# Side-chain swaps in a minibinder for PagL

The target was lipid A 3-O-deacylase PagL from Umboniibacter.

Target sequence: MKTLRRFTFILTLPLWVASALVHANNFDVHSLVLNVGGGKQFDASQDNQLVAFDVEWWAWNRSPRQTLSIGSSVAQWRTNANMGAKVVNVVSIYPQLTLYYPQDFPVGKVFFQVRALGPSWLSENALGDRHQSRNFAFNARLAAGIVTPNDWIISLSYQHISNAGWSRTNDGWDSPINLAIGRRF

Starting binder: MSDDDDDAAALFSYRFKMAVLNLALSVLEVGPDGDPVTVFIAGLDDIMEIIMEELRRRREERRRRRR

Predicted structure:
């Protein structure tokens, strides 16, 4: 058993959550986002598809240009691989950074997002030919988009699922291009 | 999937994850007067290089299999 790896996750996650909660003003739904996308797995002969629904629960405005939030996601990944599991359901919780471009445009505010480590539970330990050693991994996401004057969110993103490299079975899988539409509250 | 293919996949996943983590940490270090978007874009260049290297590796592997 990899007790040190679990201990590291236990320490890291509470620190980020505690930091966000200490600086957050309220527990509420700050945004809802639907993601749909996919693409070719870089180092395999499979295509992946993603549908994900994201919610932000706590938010801390560290500056006018930077918000740290805690969110969760429920997602379904699909693949056309010939072998292995063709569907994986994923539930994630994560800290997420949202960064705003300083200039406003008529279409809205330009933003960028990064999700570096999102602890995630997986319904299968493989997506097609891509294997994880456990039904647990980390969700990463990079996004760019706009928030319209009416608080609609439109963005493009890249998503990646993999472990922290604790075992040799950590192939990971990717959804390179995802379109998102959502609402900020 | 061969042992070499598994090692390459694991290496890409590790490099990608470390680059995204470093980007997030760099953004968090930006003070209230700094520009976090410039830091984000600089970190994105590193991530794009990792992706482009993997795409190049994949193209060369396909060419060798054809010969």

All structures and binding effects described here were computed, and none was checked by experiment.

## A9R and V27L

Combining A9R and V27L in the binder's first helix was predicted to be strongly deleterious. Ala9 had touched the target's Asp171, while Val27 lay against target Leu97 and Leu99 and hydrogen-bonded through its backbone to Gln66. The mutant could not be placed reliably, leaving the responsible swap unknown. The starting design stayed.

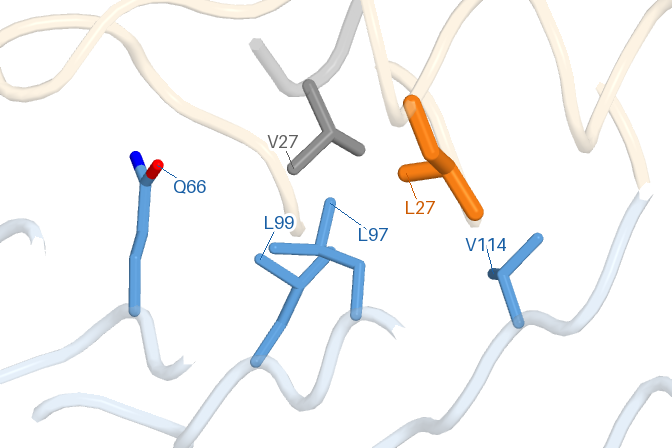
V27L beside target Gln66, Leu97, Leu99 and Val114, with the old side chain gray, the new one orange and target residues blue. These views use one predicted model apiece and draw its polar contacts as dashes; the text goes by what most predictions agree on, which may be fewer bonds.

## F12I and E54N

With F12I in the first helix and E54N in the second, computed binding fell sharply. Binder Phe12 had contacted target Phe42, and binder Glu54 sat near the like-charged target Asp43. Any relief of that repulsion may have been outweighed by losing the aromatic ring, but no dependable complex emerged to show this. Both swaps were dropped.

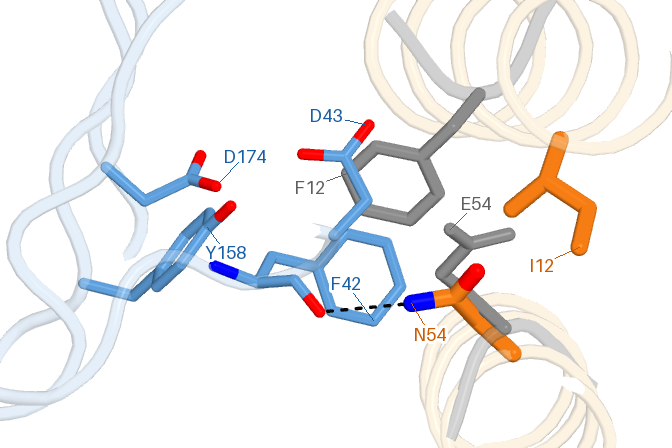
F12I and E54N with target Phe42, Asp43, Tyr158 and Asp174.

## L21D

The L21D mutant was predicted to bind far worse and was discarded. Leu21, in the binder's first helix, had covered the target's Ala116 and Leu117. The mutant's position was uncertain, but pressing a carboxylate against these nonpolar residues would probably cost hydration without supplying a partner for the charge.

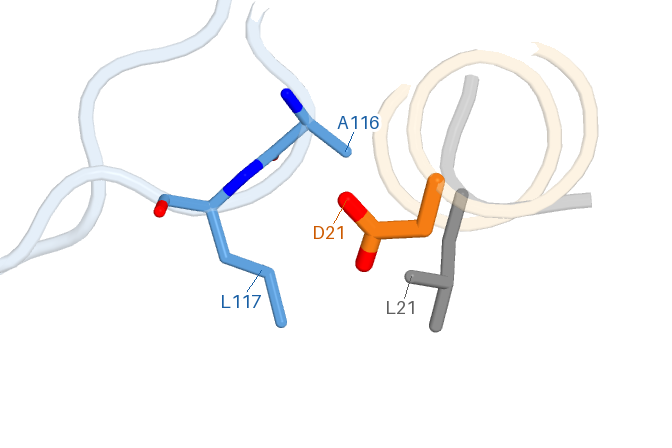
L21D, overlaid on the earlier design's pose, near target Ala116 and Leu117.

## A9R and I51M

Together, A9R and I51M were expected to enhance affinity. Where binder Ala9 had merely touched target Asp171, Arg9 formed salt bridges with Asp171 and Asp129 and hydrogen-bonded to the Asp129 backbone, despite lying against the positive Arg130. In the binder's second helix, flexible Met51 kept isoleucine's contact with target Phe42 and also reached Tyr158.

Either swap could account for the gain, and this mutant became the best design so far. Tolerance of Arg9 here cast suspicion on V27L in the earlier pair.

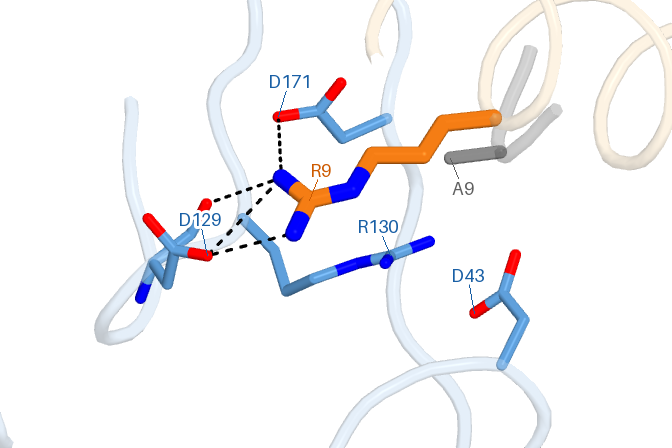
A9R among target Asp43, Asp129, Arg130 and Asp171.

## N22W

N22W was predicted to be beneficial and was carried forward. In the binder's first helix, Asn22 had touched target Phe9, whereas Trp22 rested against target Arg6. An indole offers a broad surface for an arginine side chain, which may have helped. Binder Lys17 also gained contact with target Phe138, so the effect need not have been local.

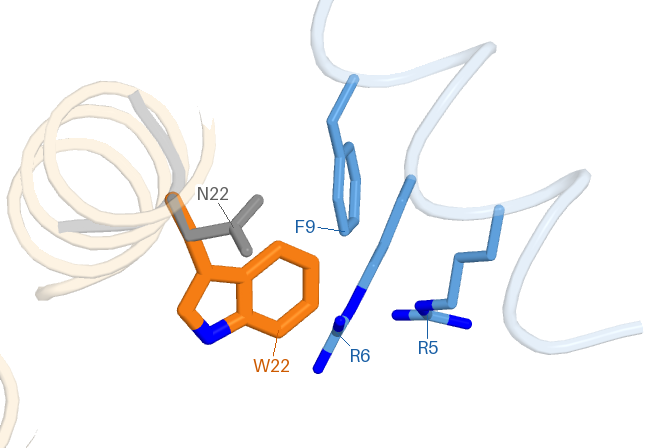
N22W near target Arg5, Arg6 and Phe9.

## L23F and P36W

Introducing L23F and P36W was expected to reduce affinity greatly. Binder Leu23, in the first helix, had met target Val114, and Pro36, at the start of the second, had nestled against target Arg65 and Leu99. Either larger ring might have crowded the interface, though the modeled complex was too uncertain to tell. Neither swap was kept.

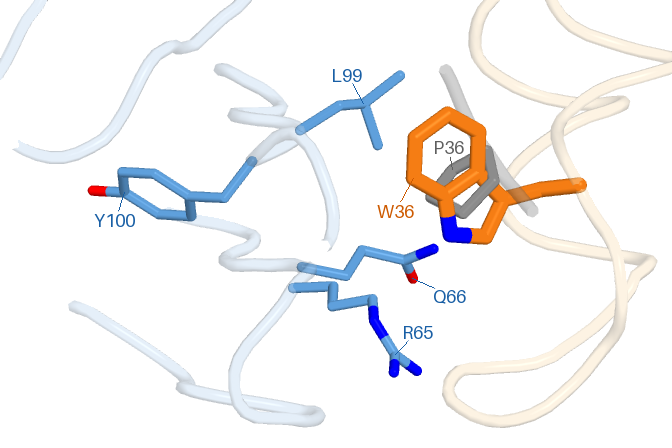
P36W with target Arg65, Gln66, Leu99 and Tyr100.

## F16Y and A24S

The first-helix pair F16Y and A24S was predicted to impair binding severely and was set aside. Binder Tyr16 retained phenylalanine's contacts with target Tyr158 and His160. Binder Ser24 only grazed target Leu97, Val114 and Ala116, whereas alanine had sat against Val114. Each swap added a hydroxyl with no evident hydrogen-bond partner, a plausible cost, but their effects could not be separated.

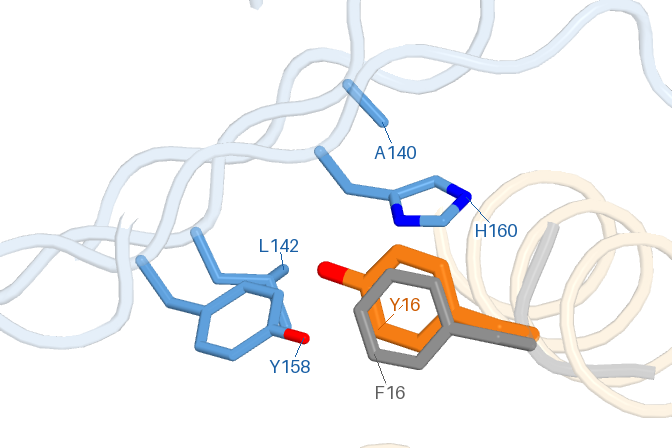
F16Y beside target Ala140, Leu142, Tyr158 and His160.

## W22D and P36R

Computed binding dropped steeply with W22D and P36R, so the best design so far was unchanged. These swaps put charges in place of binder Trp22, which had met target Arg6, and binder Pro36, which had met Arg65 and Leu99. No credible binding arrangement was found. Arg36 might have repelled target Arg65, or losing either ring might have mattered.

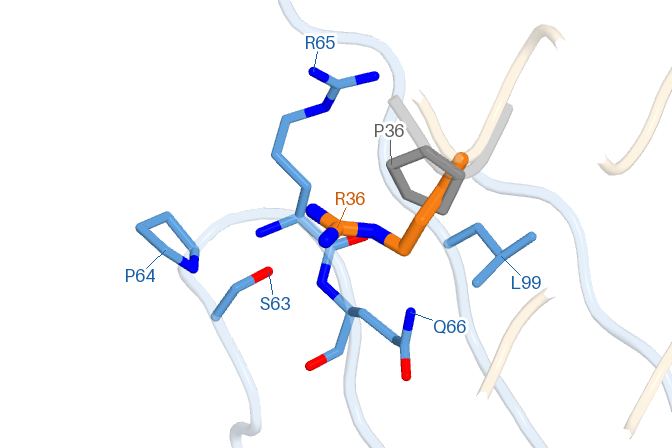
P36R, overlaid on the earlier design's pose, near target Ser63, Pro64, Arg65, Gln66 and Leu99.

## K17D

The charge reversal K17D, midway along the binder's first helix, was predicted to improve binding. Lys17 had contacted target Leu117, Phe138 and Ser162 and hydrogen-bonded to the Phe138 backbone. Asp17 kept Leu117, touched Ala164, and formed hydrogen bonds with Ser162 and the Ala164 backbone. A short carboxylate seemed well suited to the donors on this target loop. The mutant became the best design so far.

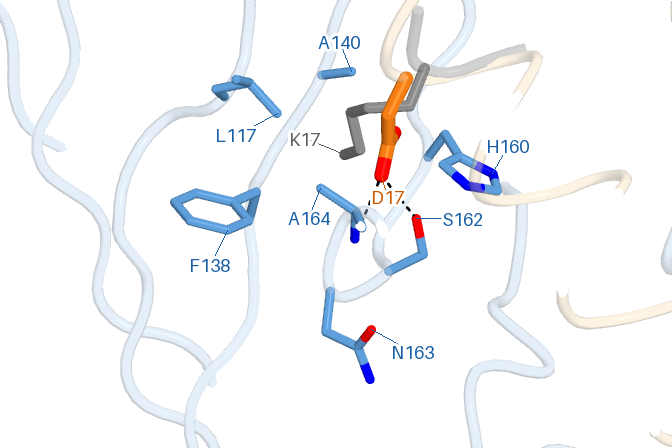
K17D with target Leu117, Phe138, Ala140, His160, Ser162, Asn163 and Ala164.

## A10N and D17N

A mutant carrying the first-helix swaps A10N and D17N was predicted to bind worse and was not retained. Binder Asn10 turned alanine's contact with target Asn170 into a hydrogen bond. Binder Asn17 still bonded to target Ser162 but lost the Ala164 backbone bond and the Leu117 contact. Binder Arg9 and Ser13 also lost bonds to the backbones of target Asp129 and Asp171, respectively. The amide may have been a poorer acceptor than the carboxylate, although A10N could have contributed.

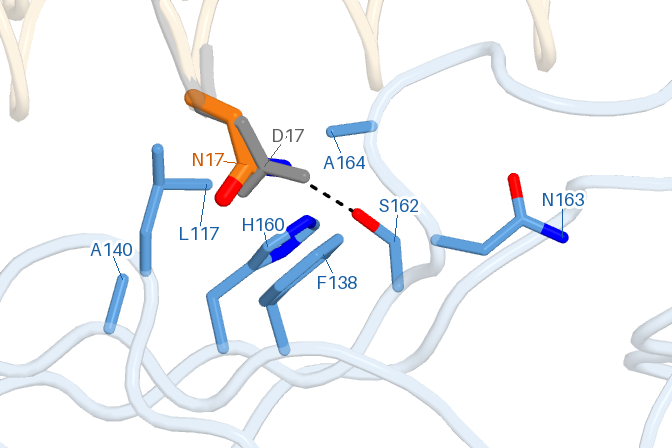
D17N with target Leu117, Phe138, Ala140, His160, Ser162, Asn163 and Ala164.

## F12N

On its own, F12N was predicted to be highly deleterious. Binder Phe12 had lain against target Phe42, but Asn12 found no lasting partner, and nearby binder Arg9 lost its contact with target Arg130 and its bond to the Asp129 backbone. This suggested that Phe42 needed a large nonpolar neighbor, perhaps an aromatic one given the earlier F12I pair. Phe12 stayed.

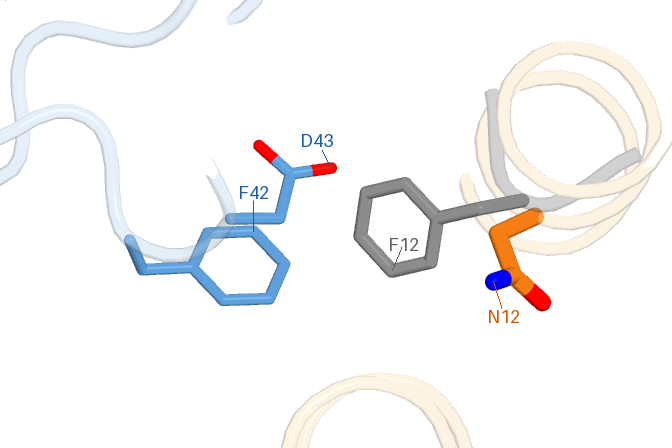
F12N near target Phe42 and Asp43.

## F40L

Computed binding went down with F40L in the binder's second helix, and the swap was dropped. Phe40 had spanned target Leu99, Phe112 and Leu142, while leucine reached only Phe112. Binder Pro32 and Leu44 gained contacts, but binder Val27 and Leu28 lost their backbone hydrogen bonds to target Gln66 and Arg62. The smaller side chain apparently underfilled the hydrophobic patch and let the binder shift.

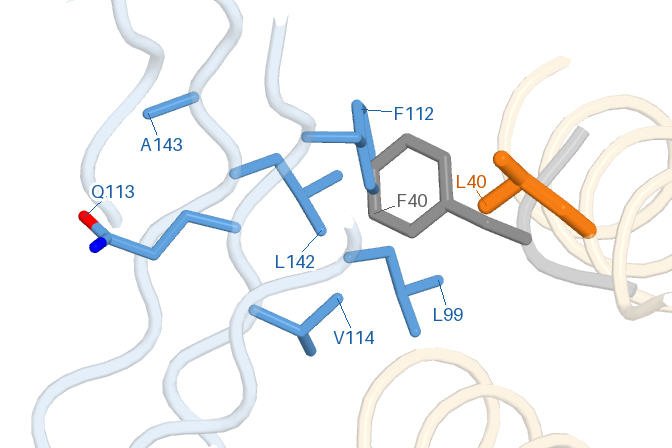
F40L with target Leu99, Phe112, Gln113, Val114, Leu142 and Ala143.

## A24K

A24K was expected to reduce affinity substantially and was rejected. Binder Ala24 had fitted against target Val114. Lysine added contacts with Leu97 and Ala116 and a hydrogen bond to the Pro95 backbone, but binder Val27 lost its bond to target Gln66, and binder Phe40 traded target Leu142 for Val114. The extra contacts probably could not repay putting a long, charged side chain in a nonpolar site.

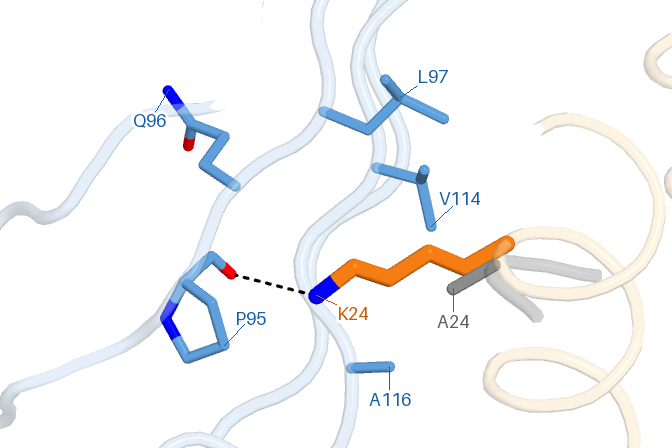
A24K among target Pro95, Gln96, Leu97, Val114 and Ala116.

## D5E and S13N

The first-helix swaps D5E and S13N were predicted to improve binding, and both were kept. Neither aspartate nor glutamate at binder position 5 made steady target contact. Binder Asn13 preserved serine's hydrogen bonds to the backbones of target Asn170 and Asp171, added one to His160, and touched Ser162. Elsewhere, binder Arg58 gained a bond to the target Asp43 backbone, while binder Arg9 let go of target Asp129. The amide's longer reach was a plausible explanation, though S13N was never tested alone.

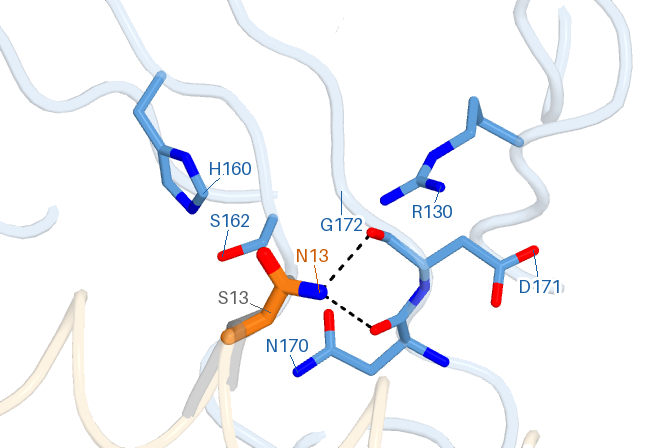
S13N with target Arg130, His160, Ser162, Asn170, Asp171 and Gly172.

## L21D and W22G

With L21D and W22G, the binder was predicted to bind much worse and could not be positioned reliably. Binder Leu21 had still covered target Ala116 and Leu117, whereas Trp22 no longer had a steady target partner. Glycine may have loosened the first helix, but L21D alone had already produced a similar loss. Neither swap was adopted.

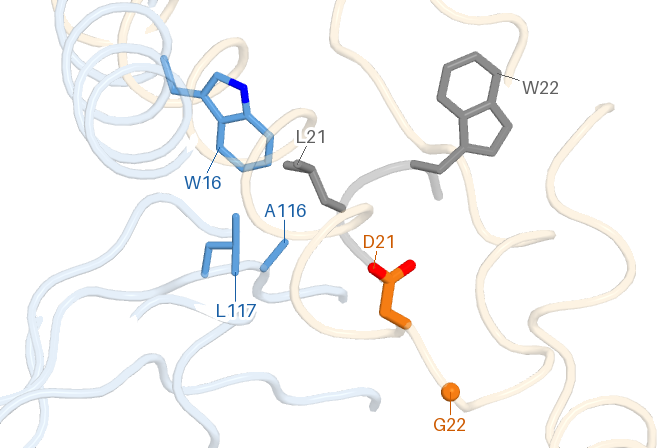
L21D and W22G, overlaid on the earlier design's pose, near target Trp16, Ala116 and Leu117.

## The resulting design and what PagL favored

The overall best design carried D5E, A9R, S13N, K17D, N22W and I51M. It had a confidently modeled interface and was predicted to bind far better than the starting binder.

Final binder: MSDDEDDARALFNYRFDMAVLWLALSVLEVGPDGDPVTVFIAGLDDIMEIMMEELRRRREERRRRRR

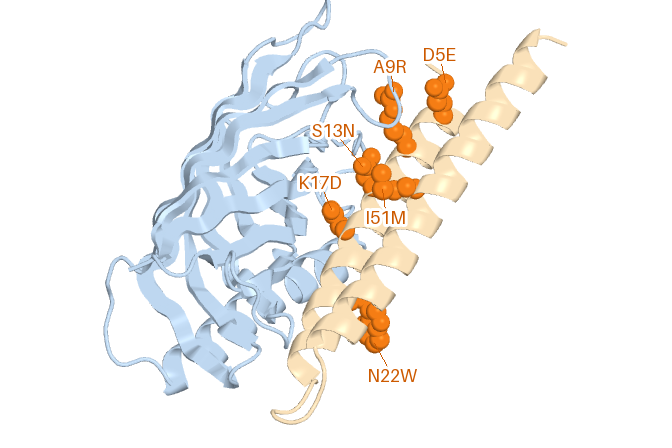
The whole final complex, with the target pale blue, the binder pale orange and side chains that differ from the start as orange spheres.

The predictions favored a hydrophobic face: binder Phe12 against target Phe42, Leu21 over Ala116 and Leu117, a small Ala24 against Val114, and a large Phe40 across Leu99, Phe112 and Leu142. Binder Phe16, Leu23, Val27 and Pro36 also seemed worth preserving, though they were changed only in pairs.

At the target's polar loops, the models favored a short acceptor, binder Asp17, for Ser162 and the Ala164 backbone. Binder Asn13 at target His160, Arg9 at Asp171 and Met51 at Phe42 and Tyr158 suited their sites, each with shared credit. Binder Trp22 was predicted to help, but the final contacts did not explain why.

The predictions argued against charge at binder positions 21 and 24, a small polar residue at 12 and a smaller side chain at 40. They also gave reason to distrust new contacts gained at the expense of the backbone hydrogen bonds to target Arg62 and Gln66.